# Fitting a helical minibinder to a Campylobacter hydrolase

The chemical problem at this site is how to cover a stretch of aliphatic and aromatic side chains while accommodating the lysines and acids around its rim. The target is an SGNH/GDSL hydrolase family protein from Campylobacter, possibly a single domain of it, and the binder is a 65-residue minibinder. All structures and binding changes described here are computed predictions, not experimental observations.

Target sequence: MINKNIVLLGESHFAFKNGITQGILDTGCNCFNLSLGGTPSLQNLYELVRNKKLLKNADLIITGSNTHDIAQYNSLDLFPKSYQVINWLYKELYFLKKKIICFIAPTPQKWLNENCVKYINTLHKKLAARYGFNIIDMNEKHLKSLYKLIQRDEAHDFDFIYERAWKKYSKQY

Starting binder: MKRKRLIKSLLFLRKFLSIVIKILFLSDDSDDPEAEEKLFKKLEKLIEEFEDDDDDEDDDDEDDD

Predicted complex (target, then binder):
């Protein structure tokens, strides 16, 4: 039985009782769910700051905000701002000195700009790798990709791609 | 349908996250490599089962092509 304190800092996928929350409870851990529906990274940053004492007592923090970041940063001219906000959130998570899992929720593509989906999901994964966080990407259905992200960190491949894309988008501001 | 795929994804996440949590905290408190290897094998089996079940969901035509 694992008796640890796990804090959820995310969006609606964290609110489903029979999903992530129940998986935590199945281990015997305590679950403190700070997640709100419709939550982009700026809101998660606010919840982090206002609940810092709870987060400093956490043994694991599971976070995710990619879906609503895509909705909020829905054009190329907003990408530098998305980087500022998402990096700020990840830096604050890093300074907590806790085990972190970054959850990349499935992204419905019908009404979302595909380039924004790709950019934002890539940015979340790049920043998670930069700060040494574990990544669970539900858009990856291939066993090798999930195994790679959990068991081995090959951040050099992702970092090179992300840095080149970031320089391109930030110049277009 | 989104509901059927959502329920399947949530059940997978429930089991998947349980195993990931056990792996993360086992490494903190244990030097038993057999325990860790067993958990990784459970994780690989879970992923295989999810990928096999995903074949039955390929006829989702809620969207256009």
């Amino acid at each position: 039985m694992i008796n640890k304190n796990i804090v959820l800092l995310g969006e609606s996928h964290f609110a489903f009782k029979n999903g992530i929350t129940q998986g935590i409870l199945d281990t015997g851990c305590n679950c403190f769910n700070l997640s709100l529906g419709g939550t982009p990274s700026l809101q998660n940053l606010y919840e982090l700051v206002r609940n810092k004492k709870l987060l400093k007592n956490a043994d694991l923090i599971i976070t995710g905000s990619n879906t609503h970041d895509i909705a909020q940063y829905n054009s190329l001219d907003l990408f530098p701002k998305s980087y500022q906000v998402i990096n700020w959130l990840y830096k604050e998570l890093y300074f907590l000195k806790k085990k972190i899992i970054c959850f990349i929720a499935p992204t419905p593509q019908k009404w979302l700009n595909e380039n924004c989906v790709k950019y934002i999901n890539t940015l979340h994964k790049k920043l998670a790798a930069r700060y040494g966080f574990n990544i669970i990407d539900m858009n990856e259905k291939h066993l090798k990709s999930l195994y790679k992200l959990i068991q081995r960190d090959e951040a050099h491949d992702f970092d090179f791609i992300y840095e080149r894309a970031w320089k391109k988008y930030s110049k277009q501001y | 349908m989104k509901r059927k795929r959502l329920i399947k994804s949530l059940l997978f996440l429930r089991k998947f996250l349980s195993i990931v949590i056990k792996i993360l905290f086992l490494s903190d408190d244990s030097d038993d490599p057999e325990a860790e290897e067993k958990l990784f094998k459970k994780l690989e089996k879970l992923i295989e089962e999810f990928e096999d079940d995903d074949d039955d969901e390929d006829d989702d035509d809620e969207d256009d092509d």

At the outset, the binder's first helix lays Leu13, Leu17, Ile21 and Phe25 along the hydrophobic surface, while its second helix reaches the target's His142, Leu143 and Leu146. Each candidate is compared with the parent, meaning the best design up to that point.

## The contact faces of the two helices

Arg5→Tyr/Phe16→Tyr/Glu51→Trp is predicted to impair binding. In the parent, binder Phe16 lies against target Ile136 and Ile150, Glu51 hydrogen-bonds to the backbone of target Leu143, and Arg5 has no stable partner. Burying a hydroxyl or losing that hydrogen bond could be costly, but the candidate cannot be placed reliably enough to tell.

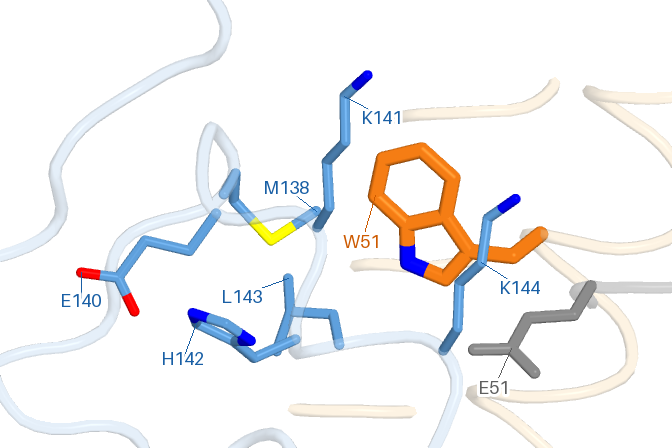
Glu51→Trp near target Lys141, His142 and Leu143, with the old side chain gray, the new one orange and target residues blue. In every panel, a dashed line is a polar contact in that particular model; a bond that most other predictions lack is treated as absent in the text.

With Leu6→Lys/Leu17→Ser/Ile21→Phe, the modelled interface deteriorates. Binder Leu6 has no lasting contact, but Leu17 sits among target Ile20, Ile24 and Ile62, and Ile21 meets target Ile6, Ile24 and Thr27. Serine would leave nonpolar surface uncovered and phenylalanine might crowd its site, although no dependable pose emerges to confirm either idea.

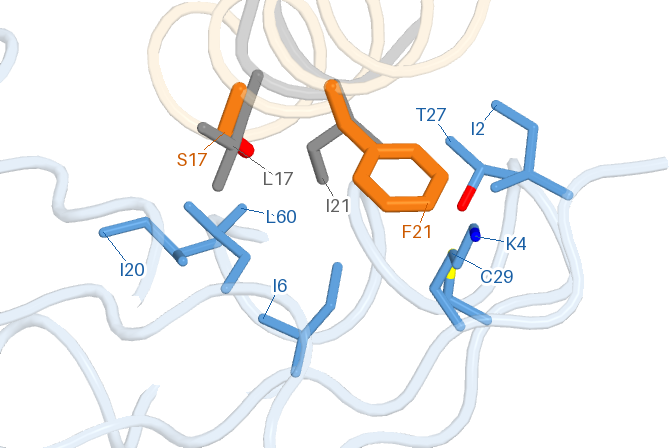
Ile21→Phe and Leu17→Ser, laid onto the parent's pose, near target Ile6, Ile20, Thr27 and Leu60.

Phe25→Asp/Ile47→Ala/Glu51→Ser is predicted to impair binding, and its placement is also uncertain. Binder Phe25 normally nestles among target Ile2, Lys4, Asp59, Leu60 and Lys99, while Ile47 covers target Leu143 and Leu146. All three changes shorten contacting side chains, so lost packing is a plausible cause. The starting design remains the parent.

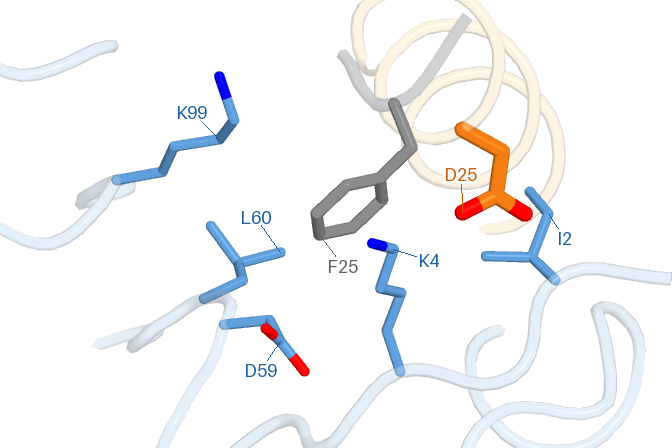
Phe25→Asp, laid onto the parent's pose, beside target Ile2, Lys4, Asp59, Leu60 and Lys99.

## Around the target's Met138 and strand residues

Ser9→Met/Ser27→Arg improves the modelled interface greatly. Neither binder serine had a persistent contact. Met9 now reaches target Pro106 and Met138, whereas Arg27 only grazes target Leu149, and a salt bridge appears between binder Asp29 and target Lys4. Methionine's flexible, nonpolar chain looks the likelier contributor because it extends the hydrophobic face, but the changes are not tested apart. Both are carried forward.

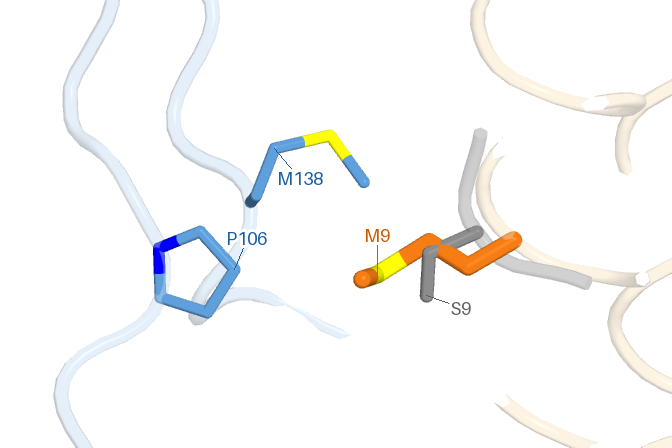
Ser9→Met with target Pro106 and Met138.

Phe50→Tyr, in the second helix, is predicted to improve binding. The phenylalanine had no regular partner, and the tyrosine just brushes target Met138. Elsewhere, binder Leu6 picks up target Phe16, and binder Leu17 trades target Ile62 for Ile136. The added hydroxyl is enough to make the difference, though these modest rearrangements do not explain why. Tyr50 joins the parent.

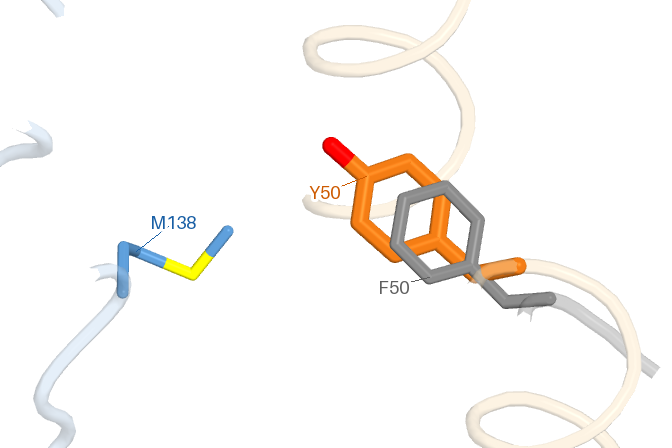
Phe50→Tyr beside target Met138.

The modelled interface improves with Leu17→Phe/Pro33→Glu/Glu51→Leu. Where binder Leu17 touched target Ile20 and Ile136, Phe17 also reaches Ile62, Ile101 and Phe103, suggesting that this hollow has room for an aromatic ring. Leu51 settles against target Lys141 and His142, which the glutamate had been only skimming. Position 33 stays out of contact. Better filling is a reasonable inference, but the credit is shared, and all three changes are kept.

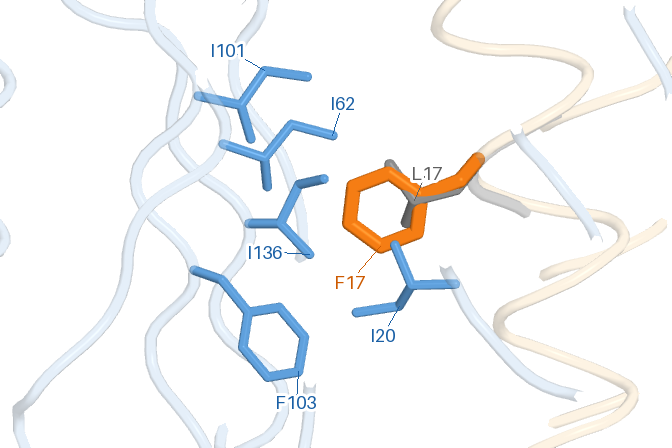
Leu17→Phe among target Ile20, Ile62, Ile101, Phe103 and Ile136.

## Along the target helix bearing Gly23 and Asp26

Arg14→Leu/Phe40→Leu is predicted to impair binding. Binder Leu14 still lies over target Gly19, Gln22 and Gly23, but cannot make arginine's salt bridge to target Asp26. Binder Phe40 had rested on target Tyr147 and Leu149, and the smaller leucine scarcely reaches Tyr147. Either loss could matter, and the parent keeps both residues.

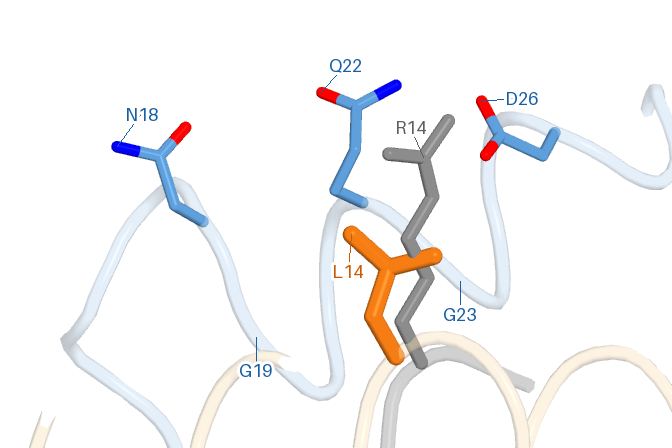
Arg14→Leu near target Gly19, Gln22, Gly23 and Asp26.

Ser18→Tyr/Glu48→Leu leaves the modelled interface essentially unchanged. Binder Tyr18 extends the serine's contact with target Gly23 to Asp26 and Thr27, while Leu48 meets target Leu143 as the glutamate did. Touching more of the target brings no net benefit here, and neither change is retained.

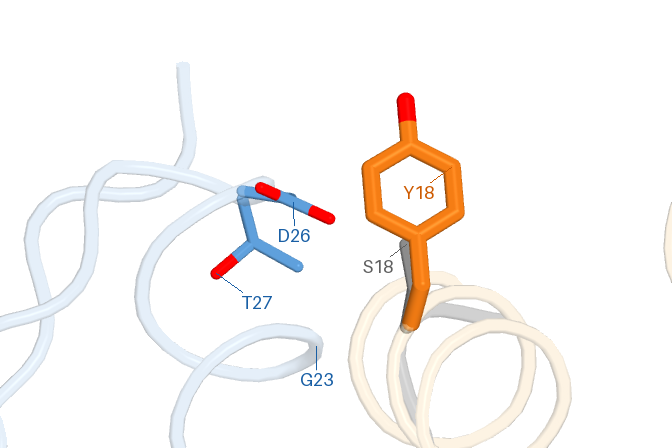
Ser18→Tyr over target Gly23, Asp26 and Thr27.

For Phe16→Leu/Lys22→Gln/Lys41→Glu, the prediction is improved binding. Binder Leu16 keeps target Ile136 but gives up Leu146, Gln22 keeps target Ile2 but gives up Thr27, and position 41 has no steady partner either way. The contacts do not account for the gain. Removing positive charge might help near a lysine-bearing surface, but that is conjecture. This candidate becomes the parent.

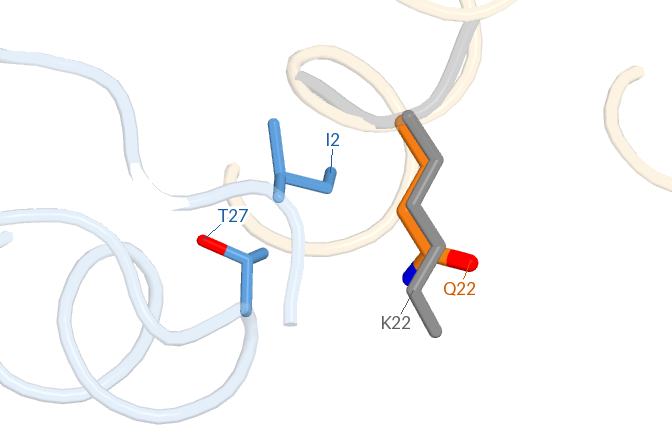
Lys22→Gln beside target Ile2 and Thr27.

## The length of the first helix and its neighbours

Leu10→Ile makes no appreciable difference to predicted binding. The binder side chain stays on target Phe16 and exchanges target Gly19 for Asn18. Either aliphatic shape seems adequate here, and the parent keeps leucine.

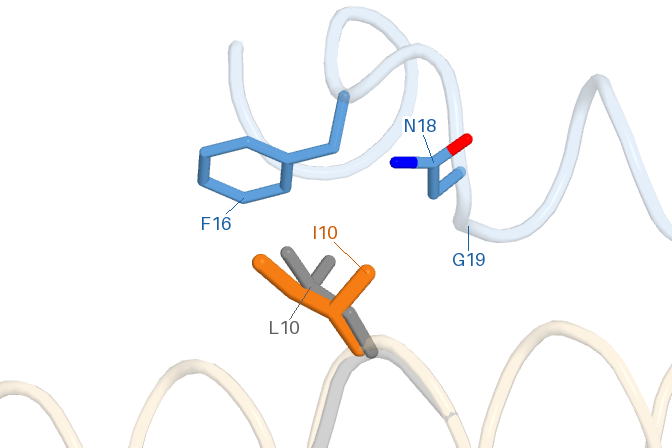
Leu10→Ile near target Phe16, Asn18 and Gly19.

The modelled interface deteriorates with Leu10→Lys/Phe25→Gly/Phe40→Leu. Binder Lys10 retains target Phe16 but not Gly19. Gly25 abandons the ring's whole site and hardly touches target Met1, and Leu40 moves from target Tyr147 and Leu149 to Ile150 and Gln151. The binder shifts, separating its Phe17 from target Ile101. Removing an aromatic anchor is a plausible cause, though the companion changes may contribute.

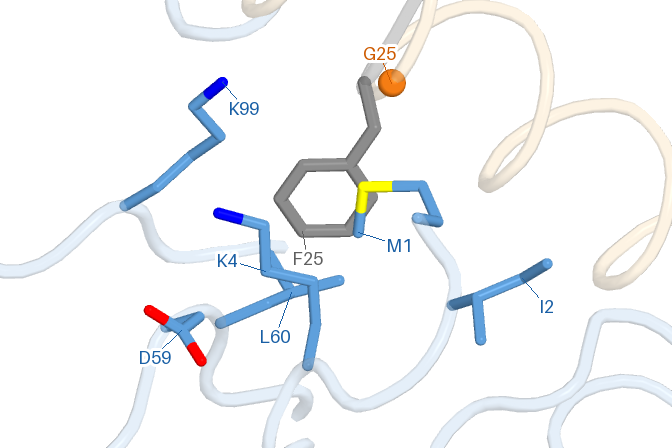
Phe25→Gly with target Met1, Ile2, Lys4, Asp59, Leu60 and Lys99.

Leu13→Gln/Glu44→Ala/Glu62→Asn is predicted to impair binding. Binder Gln13 still meets target Ile20 and Met138 but loses Phe103, and puts an amide in greasy surroundings. Ala44 forfeits glutamate's hydrogen bond to target Tyr147 and its contact with Leu143, and Asn62 loses a faint contact with target Lys110. The pose moves, taking binder Met9 off target Met138. Positions 13 and 44 both offer credible explanations.

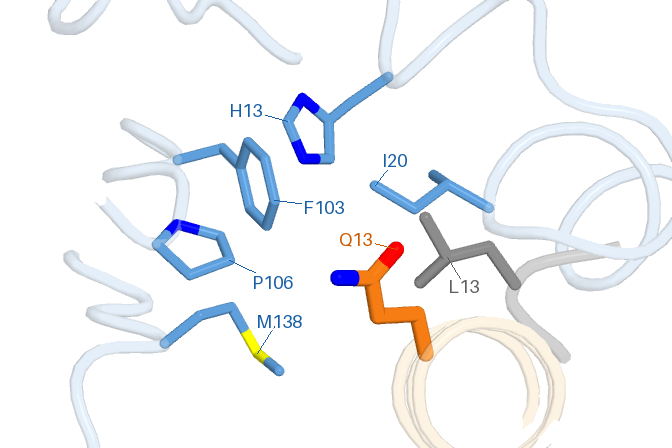
Leu13→Gln among target Ile20, Phe103 and Met138.

Predicted binding holds level with Lys38→Glu. Neither side chain at this second-helix position engages the target consistently, so making the binder more negative is evidently not a general route to improvement. The change is not kept.

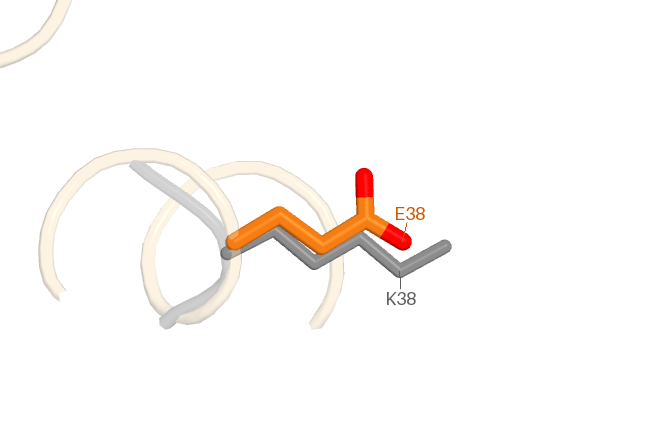
Lys38→Glu, with no target residue close enough to be drawn.

With Leu13→Ser/Asp28→Ser, the modelled interface deteriorates. Binder Ser13 loses target Phe103 and makes only glancing contact with Ile20 and Met138, while Ser28 gives up the salt bridge to target Lys99. A polar residue at position 13 has now accompanied a setback twice, which suggests a need for nonpolar bulk, although neither candidate isolates it.

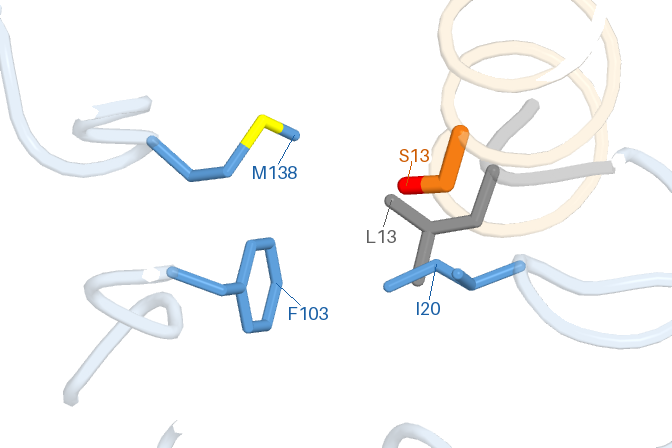
Leu13→Ser facing target Ile20, Phe103 and Met138.

Leu11→Ser has a negligible effect on the modelled interface. Binder position 11 has no sustained target contact with either residue, which probably explains why a leucine can be spared here. The parent stays as it is.

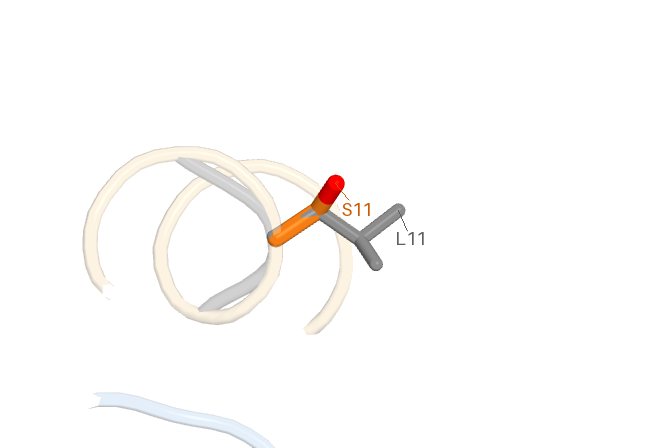
Leu11→Ser, with no target residue near enough to show.

## The second helix and the ends of the first

Phe25→Tyr/Glu44→Ile/Glu48→Pro is predicted to impair binding severely. Binder Tyr25 keeps target Ile2 and Lys4 but loses Asp59, Leu60 and Lys99. The binder repositions, so that Ile44 leaves target Leu143 and Tyr147 for Tyr162, Ala165, Trp166 and Tyr169, and Pro48 leaves Leu143 for Tyr169. Binder Met9, Leu16 and Phe17 all lose contacts. Proline may distort the second helix, and isoleucine cannot make glutamate's hydrogen bond, so the new hydroxyl at position 25 cannot be singled out.

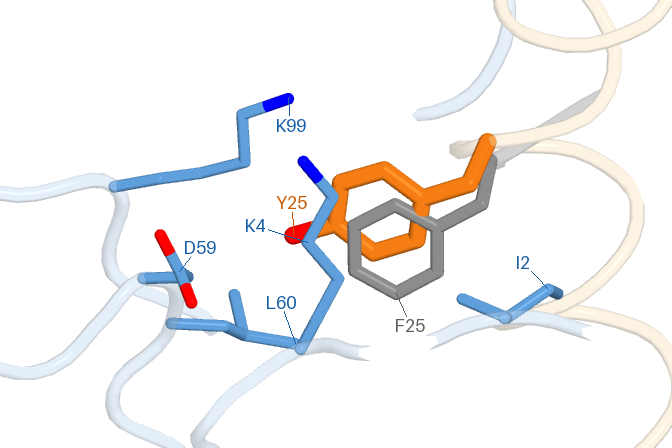
Phe25→Tyr, with the parent laid onto the new pose, near target Ile2, Lys4, Asp59, Leu60 and Lys99.

Leu10→Ile/Glu48→Ala leaves predicted binding about where it was. Binder Ile10 again meets target Phe16 and Asn18, and Ala48 keeps only a trace of the contact with target Leu143. Since leucine was also tolerated at position 48, the glutamate there seems dispensable. Neither change is adopted.

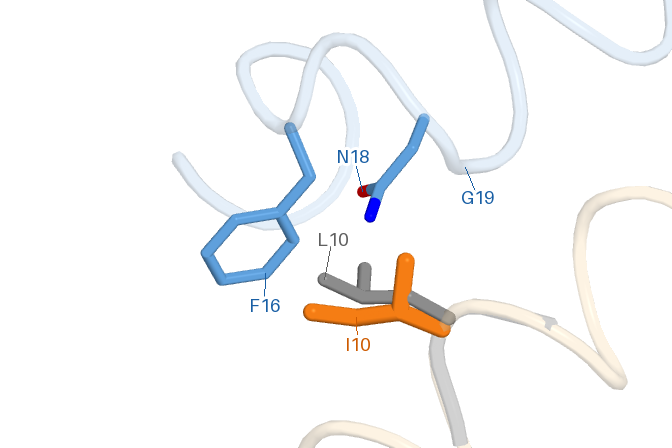
Leu10→Ile alongside target Phe16, Asn18 and Gly19.

Glu44→Met causes the modelled interface to deteriorate. The methionine still touches target Tyr147 but loses the hydrogen bond to it, and leaves Leu143 for Ala165 and Tyr169. As the pose shifts, binder Met9 loses target Met138 and binder Phe17 loses target Ile101. This change stands alone, and the pose also moved in the candidates carrying alanine or isoleucine here. The inference is that Glu44's directional bond helps hold the binder in register.

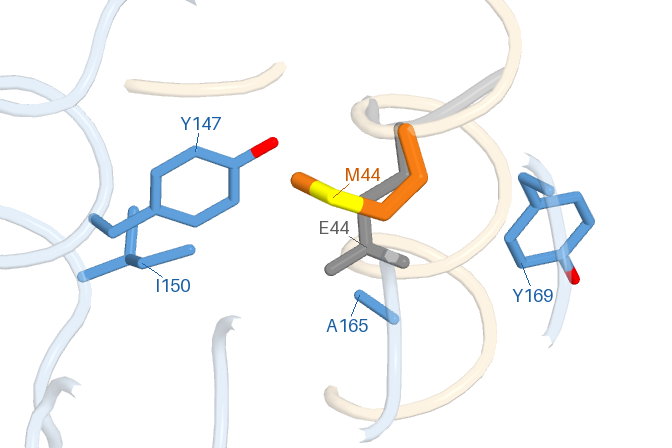
Glu44→Met, with the parent laid onto the new pose, near target Tyr147, Ile150, Ala165 and Tyr169.

## What this surface asks of a binder

The best design is the candidate that introduced Phe16→Leu/Lys22→Gln/Lys41→Glu, which also inherits Ser9→Met, Ser27→Arg, Phe50→Tyr, Leu17→Phe, Pro33→Glu and Glu51→Leu. It is predicted to bind far better than the starting design, with a confidently modelled interface.

Final binder: MKRKRLIKMLLFLRKLFSIVIQILFLRDDSDDEEAEEKLFEKLEKLIEEYLDDDDDEDDDDEDDD

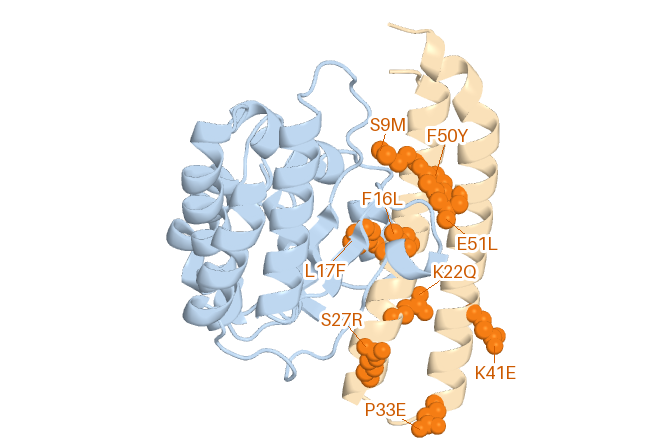
The final complex, with the target pale blue, the binder pale orange and the side chains that differ from the start as orange spheres.

The predictions favor a continuous nonpolar face on the binder's first helix. Met9 and Leu13 cover the region around target Met138, Phe17 fills the hollow lined by target Ile62, Ile101 and Phe103, Ile21 meets target Ile6 and Ile24, and Phe25 lodges between target Ile2 and Leu60. On the second helix, they favor Phe40 and Ile47 against target Tyr147, tyrosine at position 50, and leucine beside target His142 at position 51. Most of these preferences come from combined changes, so the pattern is firmer than any single assignment.

Around that face, the predictions favor keeping matched polar partners: binder Glu44 with target Tyr147 and, less certainly, binder Arg14 with target Asp26 and binder Asp28 with target Lys99. Binder positions 11 and 38 appear permissive, position 10 takes leucine or isoleucine, and position 48 accepts leucine or alanine. The changes to avoid are small or polar residues at positions 13, 17 and 25, proline at position 48, and a nonpolar replacement for Glu44, even one that finds new surface to touch.